Q: The target is Lsr2, a protein from Streptomyces, and this sequence may cover just one domain of it: MPPVELPEDLITLQQAADEEGRRIEHLDGEEQNAQRRVWFNAAAEVHMAVTDWAREQGLNRYDVEKELRQRVRHVPHG

The starting design is a 90-residue minibinder: MLKNLSKKELILILYMAVKNGFMEGPDKDSPFPVYSDEEWHEVVKYATKAFNKEIKKISDEEAEKQYNIFKKYPKKERKEILEKIREEFN

Co-folded model of the target and the binder:
């Protein structure tokens, strides 16, 4: 299916959350645990925004989440 | 049989279930039931609040260990644990 046209705000939120997640492995001890909290909250914001937007658009949330991850984590061929 | 799971053990299970949902999307092998969008939205809301309160006590290693134990429970007991989580943190 063609990709859904995703709002730039959602893409930005997902990118930020993923960047926070990548930082976790570069830390240890209490700093790593604090970073997991930062990442978890960022990921939760993405989920909340995606859920609200998908519902508003009449789209399936799971499909939107999948497309968003693909856009941010794996750019489909050029 | 359900053991007396502590609040910490419950939040570790919740953390991993939601984390996996964030990282991989709907997990066909997930012990979490397939929720409606509304139900999943509520789970994420209360999980985030609970996790923020308990952040100092959650390690990824410990959470992964607890989640692996949780996944080995029979389906009936996993459902009961998830209901306890909802009651504890919602």
């Amino acid at each position: 299916m063609p990709p859904v046209e995703l709002p730039e705000d959602l893409i930005t939120l997902q990118q930020a959350a993923d960047e926070e997640g990548r930082r976790i492995e570069h830390l240890d001890g209490e700093e790593q645990n604090a970073q997991r909290r930062v990442w978890f909250n960022a990921a939760a914001e993405v989920h909340m925004a995606v859920t609200d937007w998908a519902r508003e658009q009449g789209l399936n949330r799971y499909d939107v989440e999948k497309e968003l991850r693909q856009r941010v984590r794996h750019v489909p061929h050029g | 049989m359900l053991k007396n799971l502590s609040k910490k053990e419950l939040i570790l299970i919740l953390y991993m279930a939601v984390k996996n949902g964030f990282m991989e999307g709907p997990d066909k092998d997930s012990p979490f039931p397939v929720y409606s969008d509304e139900e999943w939205h509520e789970v994420v809301k209360y999980a985030t609040k609970a996790f923020n309160k308990e952040i100092k006590k959650i390690s990824d290693e410990e959470a992964e260990k607890q989640y692996n134990i949780f996944k080995k429970y029979p389906k009936k007991e996993r459902k009961e644990i998830l209901e306890k989580i909802r009651e504890e943190f919602n």

What site does it occupy?

A: It lies along a helical face of the target, where aromatic W39 and F40 adjoin A44, H47 and M48. The target's R36 and R37 mark one end, and its R61 and Y62 the other. All structures and binding outcomes here are predictions from a modelled interface, not measurements. Each mutant is made from and compared with the best design so far, called the reference.

Q: What happens with D37F and I58T together?

A: Predicted binding is weaker. In the reference, binder D37 in helix 2 forms a salt bridge with target R61, while binder loop residue I58 only grazes target N33. Phenylalanine cannot keep that charge pair, which may explain the loss, but the mutant has no reliable placement and the two effects cannot be separated.

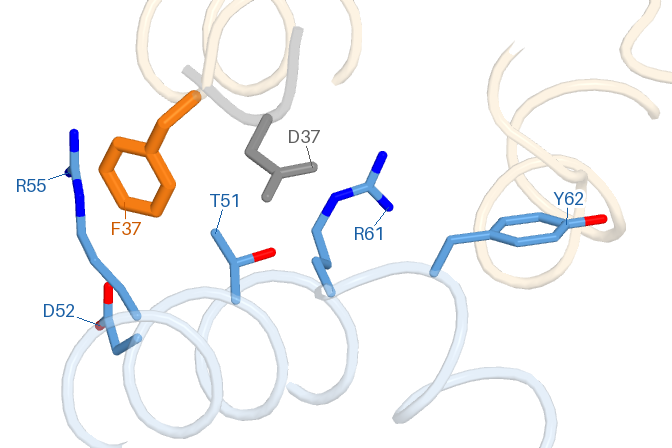
D37F is shown with the old side chain in gray, the new one in orange, and target residues including R61 and Y62 in blue. Here and below, any dashes link polar atoms that lie close in one sampled model; only those that persist from model to model count as bonds in the text.

Q: How does F51Y fare?

A: It is predicted to bind worse. Binder F51, in helix 2, rests against target R36, R37 and F40. Tyrosine adds only a hydroxyl, so there may be little room for extra bulk, though the new contacts are uncertain.

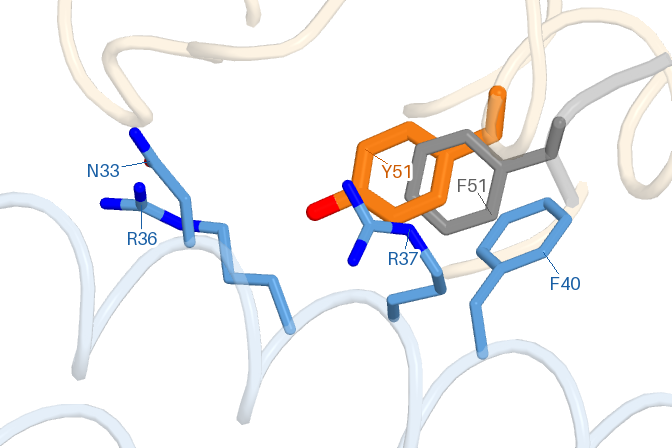
F51Y is shown with target N33, R36, R37 and F40.

Q: What about K19L?

A: The predicted effect is negative. Binder K19, in helix 1, lies against target W39. Lysine's long chain and positive tip can both suit an aromatic ring, and shorter, branched leucine may be a poor substitute. The mutant's model is too uncertain to confirm this.

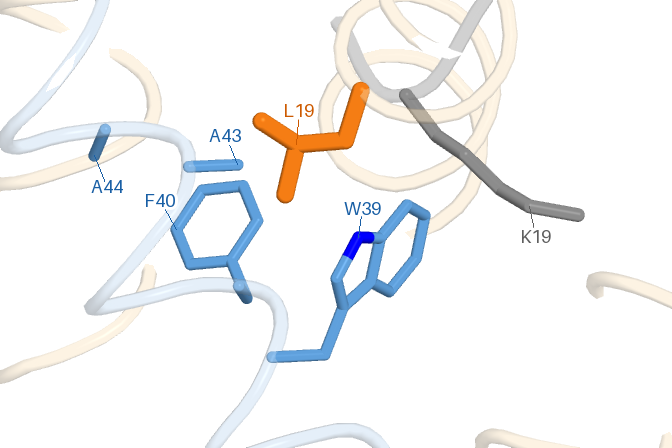
K19L is shown with target W39, F40, A43 and A44.

Q: And V44Y?

A: This mutant is predicted to bind worse. Binder V44, in helix 2, nestles against target A44 and H47. Tyrosine's position is unresolved, but its ring is plausibly too large for the space valine fills.

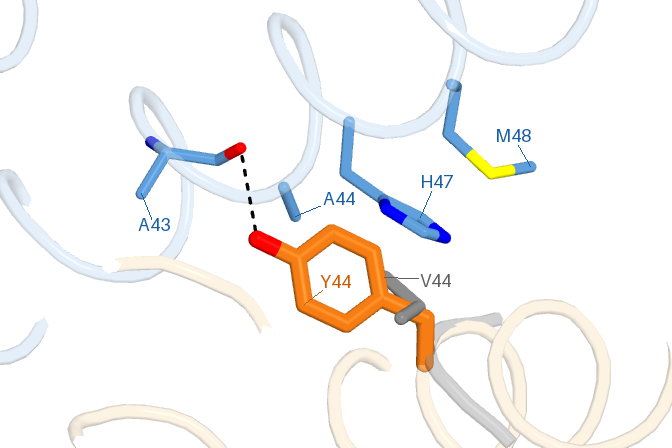
V44Y is shown with target A43, A44, H47 and M48.

Q: What does E24Y do?

A: Predicted binding is about the same. Binder E24, in a loop, only brushes target R69. With tyrosine there, a backbone hydrogen bond to R69 appears, while the one between binder Y35 and target Y62 disappears. The two may offset each other, and the starting design remains the reference.

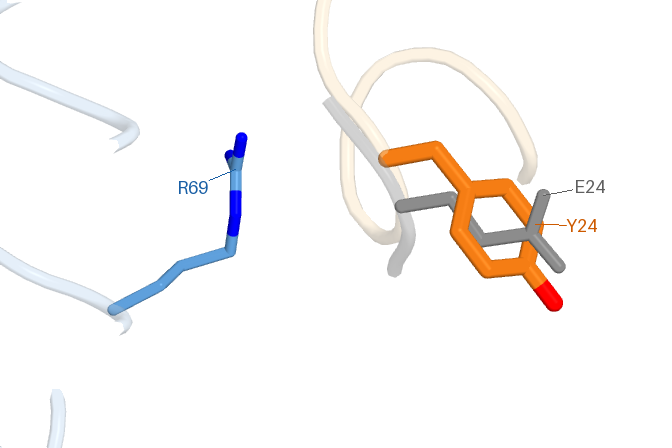
E24Y is shown with target R69.

Q: How does F51W compare?

A: Predicted binding is weaker. Tryptophan puts a larger ring system where binder F51 meets target R36, R37 and F40, and no dependable arrangement emerges. Together with the tyrosine result, this suggests that enlarging this side chain is unfavorable.

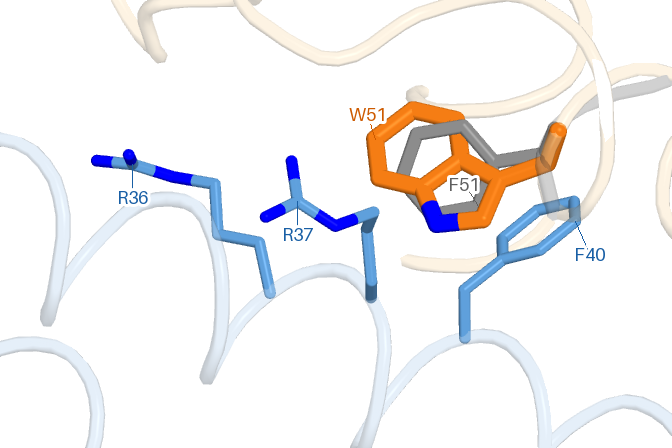
F51W is shown with target R36, R37 and F40.

Q: What is the effect of I58K?

A: The predicted effect is negative. The faint contact between binder I58 and target N33 does little to explain it, and the mutant cannot be placed with confidence. One possibility is that a positive charge is unwelcome near the target's R36 and R37.

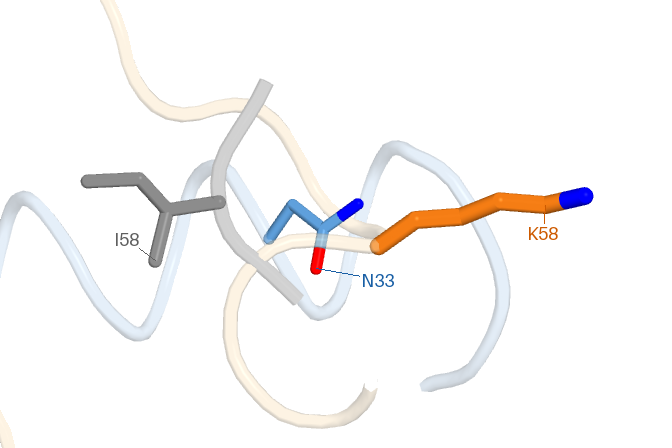
I58K, laid onto the earlier design's pose, is shown with target N33.

Q: What about K19M with D60W?

A: The pair is predicted to bind worse. It replaces the binder lysine beside target W39 and removes the helix 3 aspartate that forms a salt bridge with target R36. The new contacts are unclear. Either change could be responsible, although the result agrees with K19L in suggesting that lysine suits its position.

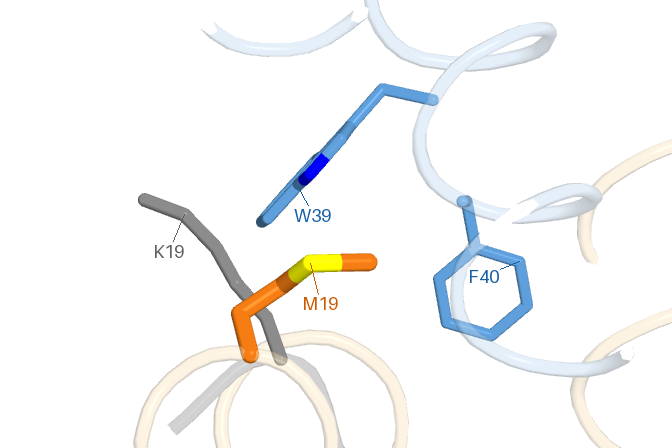
K19M is shown with target W39 and F40.

Q: And F22Y with S36R?

A: Predicted binding is weaker. Both changes fall in binder loops: F22 lies against target W39, F40, A43 and A44, and S36 just reaches target R61. A hydroxyl might crowd the first spot, or the new arginine might repel R61. With no trustworthy model of the mutant, both remain guesses.

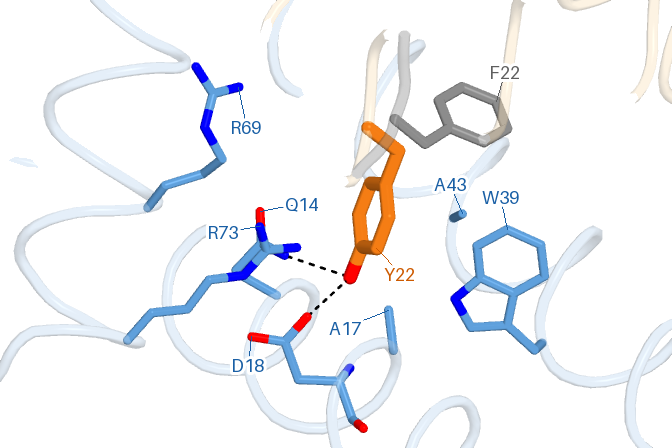
F22Y is shown with target residues including W39, A43, R69 and R73.

Q: How does T48F fare?

A: It is predicted to bind worse. Binder T48, in helix 2, makes only glancing contact with target F40, N41 and A44. Light contact need not mean room for a ring, and phenylalanine may push the helices apart, though where it sits is uncertain.

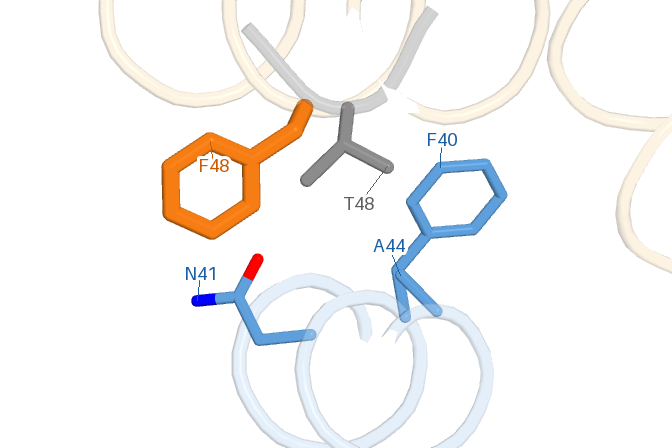
T48F is shown with target F40, N41 and A44.

Q: What does M23N do?

A: Predicted binding is stronger, and this mutant becomes the reference. Binder M23, in a loop, leans on target W39 and has a backbone hydrogen bond with target R73. Asparagine only skims target W39, R69 and R73, so the contacts do not explain the gain. A smaller, polar residue may simply suit the loop better.

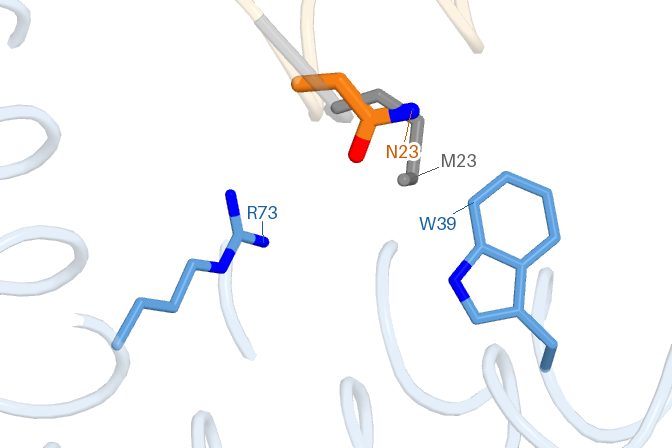
M23N is shown with target W39 and R73.

Q: With M23N carried forward, what about Y15M?

A: Predicted binding is far weaker. Binder Y15, in helix 1, spans target R36, W39 and F40, whereas the methionine mutant finds no convincing position. A flat aromatic ring can engage both arginine and other rings, which a flexible methionine probably cannot reproduce.

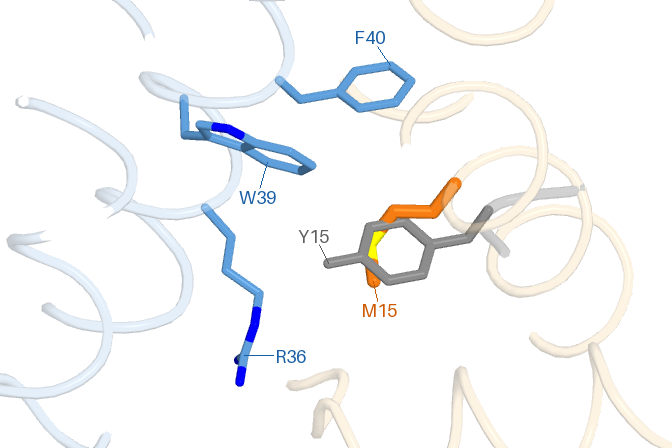
Y15M is shown with target R36, W39 and F40.

Q: What happens with F22A and H41K together?

A: The mutant is predicted to bind far better, and both changes join M23N in the reference. Binder F22 covers target W39, F40, A43, A44 and H47. Alanine keeps only the H47 contact, but both it and binder V18 gain backbone hydrogen bonds with that histidine, perhaps because removing the ring lets the backbone approach.

In helix 2, binder K41 keeps the old histidine's contacts with target M48 and T51 and adds a salt bridge to target D52, though it sits near the like charge of target R55. Binder D37 loses its packing against target R61. Each change offers a plausible benefit, so neither can take the credit alone.

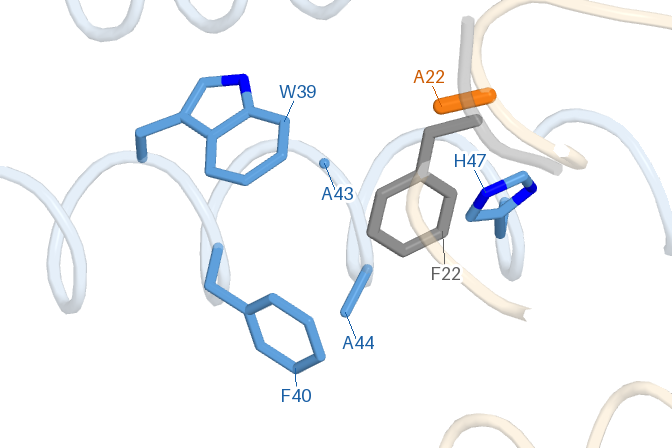
F22A is shown with target W39, F40, A43, A44 and H47.

Q: How does F51V compare?

A: The predicted effect is positive, so F51V enters the reference. Valine keeps the contact with target F40, gives up the ring's packing against target R36 and R37, and gains a backbone hydrogen bond with R37. Further backbone bonds link binder K56 to target R37 and binder I58 to target N33. Binder D60 settles against target R36, and binder K41 is no longer close to target R55. Since both larger rings are predicted to weaken binding, a smaller side chain probably lets the neighboring loop draw closer.

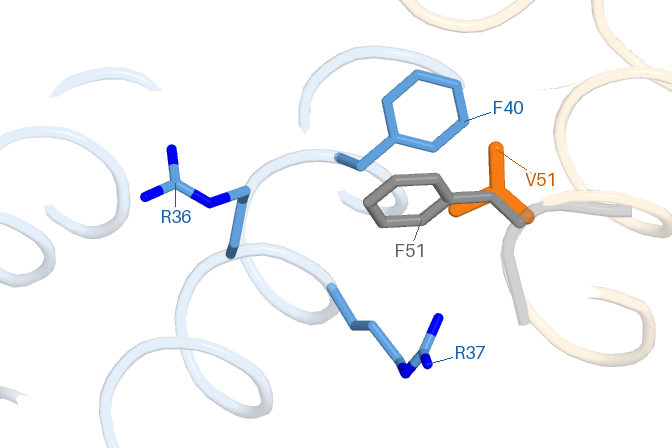
F51V is shown with target R36, R37 and F40.

Q: What about Y15H with Y35W?

A: This mutant is predicted to bind far worse. In the reference, binder Y15 still covers target R36, W39 and F40, and binder loop residue Y35 has a backbone hydrogen bond with target R61. Neither replacement can be located reliably. The Y15M result makes the loss of Y15 a likely cause, but the bulkier tryptophan may contribute.

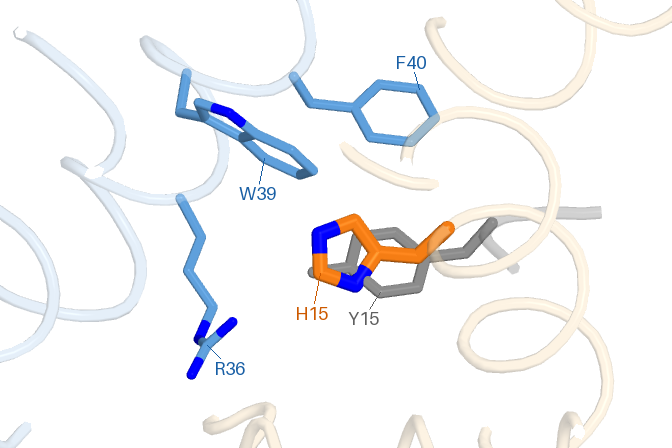
Y15H is shown with target R36, W39 and F40.

Q: And K41R with I58F?

A: Predicted binding is weaker, so the reference stands. Binder R41 keeps lysine's contacts with target M48 and T51 and its salt bridge to target D52, but brings positive charge close to target R55. Binder F58 retains a backbone hydrogen bond with target R36, while losing isoleucine's packing there and its backbone bond with target N33. Binder D60 also loses its packing against R36, although binder N52 gains contact with target R37. Repulsion, a disturbed loop or both could account for the result.

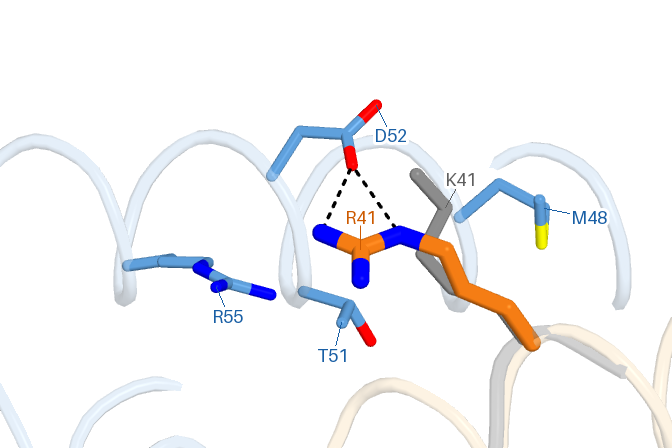
K41R is shown with target M48, T51, D52 and R55.

Q: Which design is best overall?

A: The one carrying F22A, M23N, H41K and F51V. It is predicted to bind far better than the start, and its interface is modelled with confidence.

Its sequence is: MLKNLSKKELILILYMAVKNGANEGPDKDSPFPVYSDEEWKEVVKYATKAVNKEIKKISDEEAEKQYNIFKKYPKKERKEILEKIREEFN

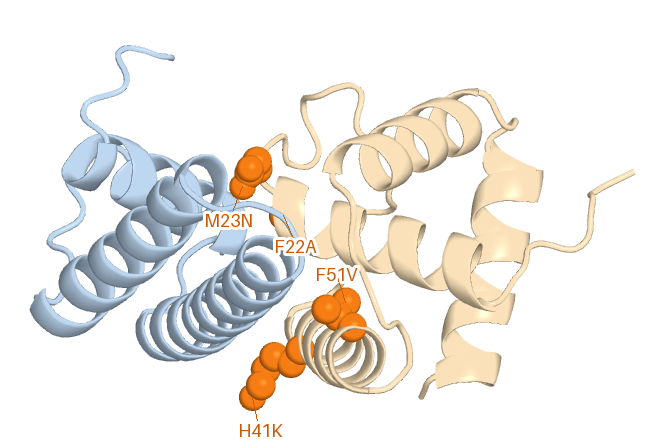
The whole final complex is shown with the target in pale blue, the binder in pale orange and the side chains that differ from the start as orange spheres.

Q: What does this target want from a binder?

A: The predictions favor tyrosine at binder position 15, across target R36, W39 and F40, and lysine at 19, beside W39. Along helix 2 they favor compact side chains: valine at 44, threonine at 48 and valine at 51. In the loop after helix 1 they prefer polar asparagine at 23 and small alanine at 22, the latter seen only together with lysine at 41.

Complementary charges surround this core in the model. Binder D37, E38, K41 and D60 pair with target R61, R55, D52 and R36 respectively, though no mutant isolates any one pair. The binder loop from 55 to 58 adds backbone hydrogen bonds with target N33, R36 and R37, with isoleucine favored at 58.

The predictions argue against replacing binder Y15 or K19, against aromatic bulk at 44, 48 or 51 and, more tentatively, against removing acidic residues or adding positive charge beside the target's arginines.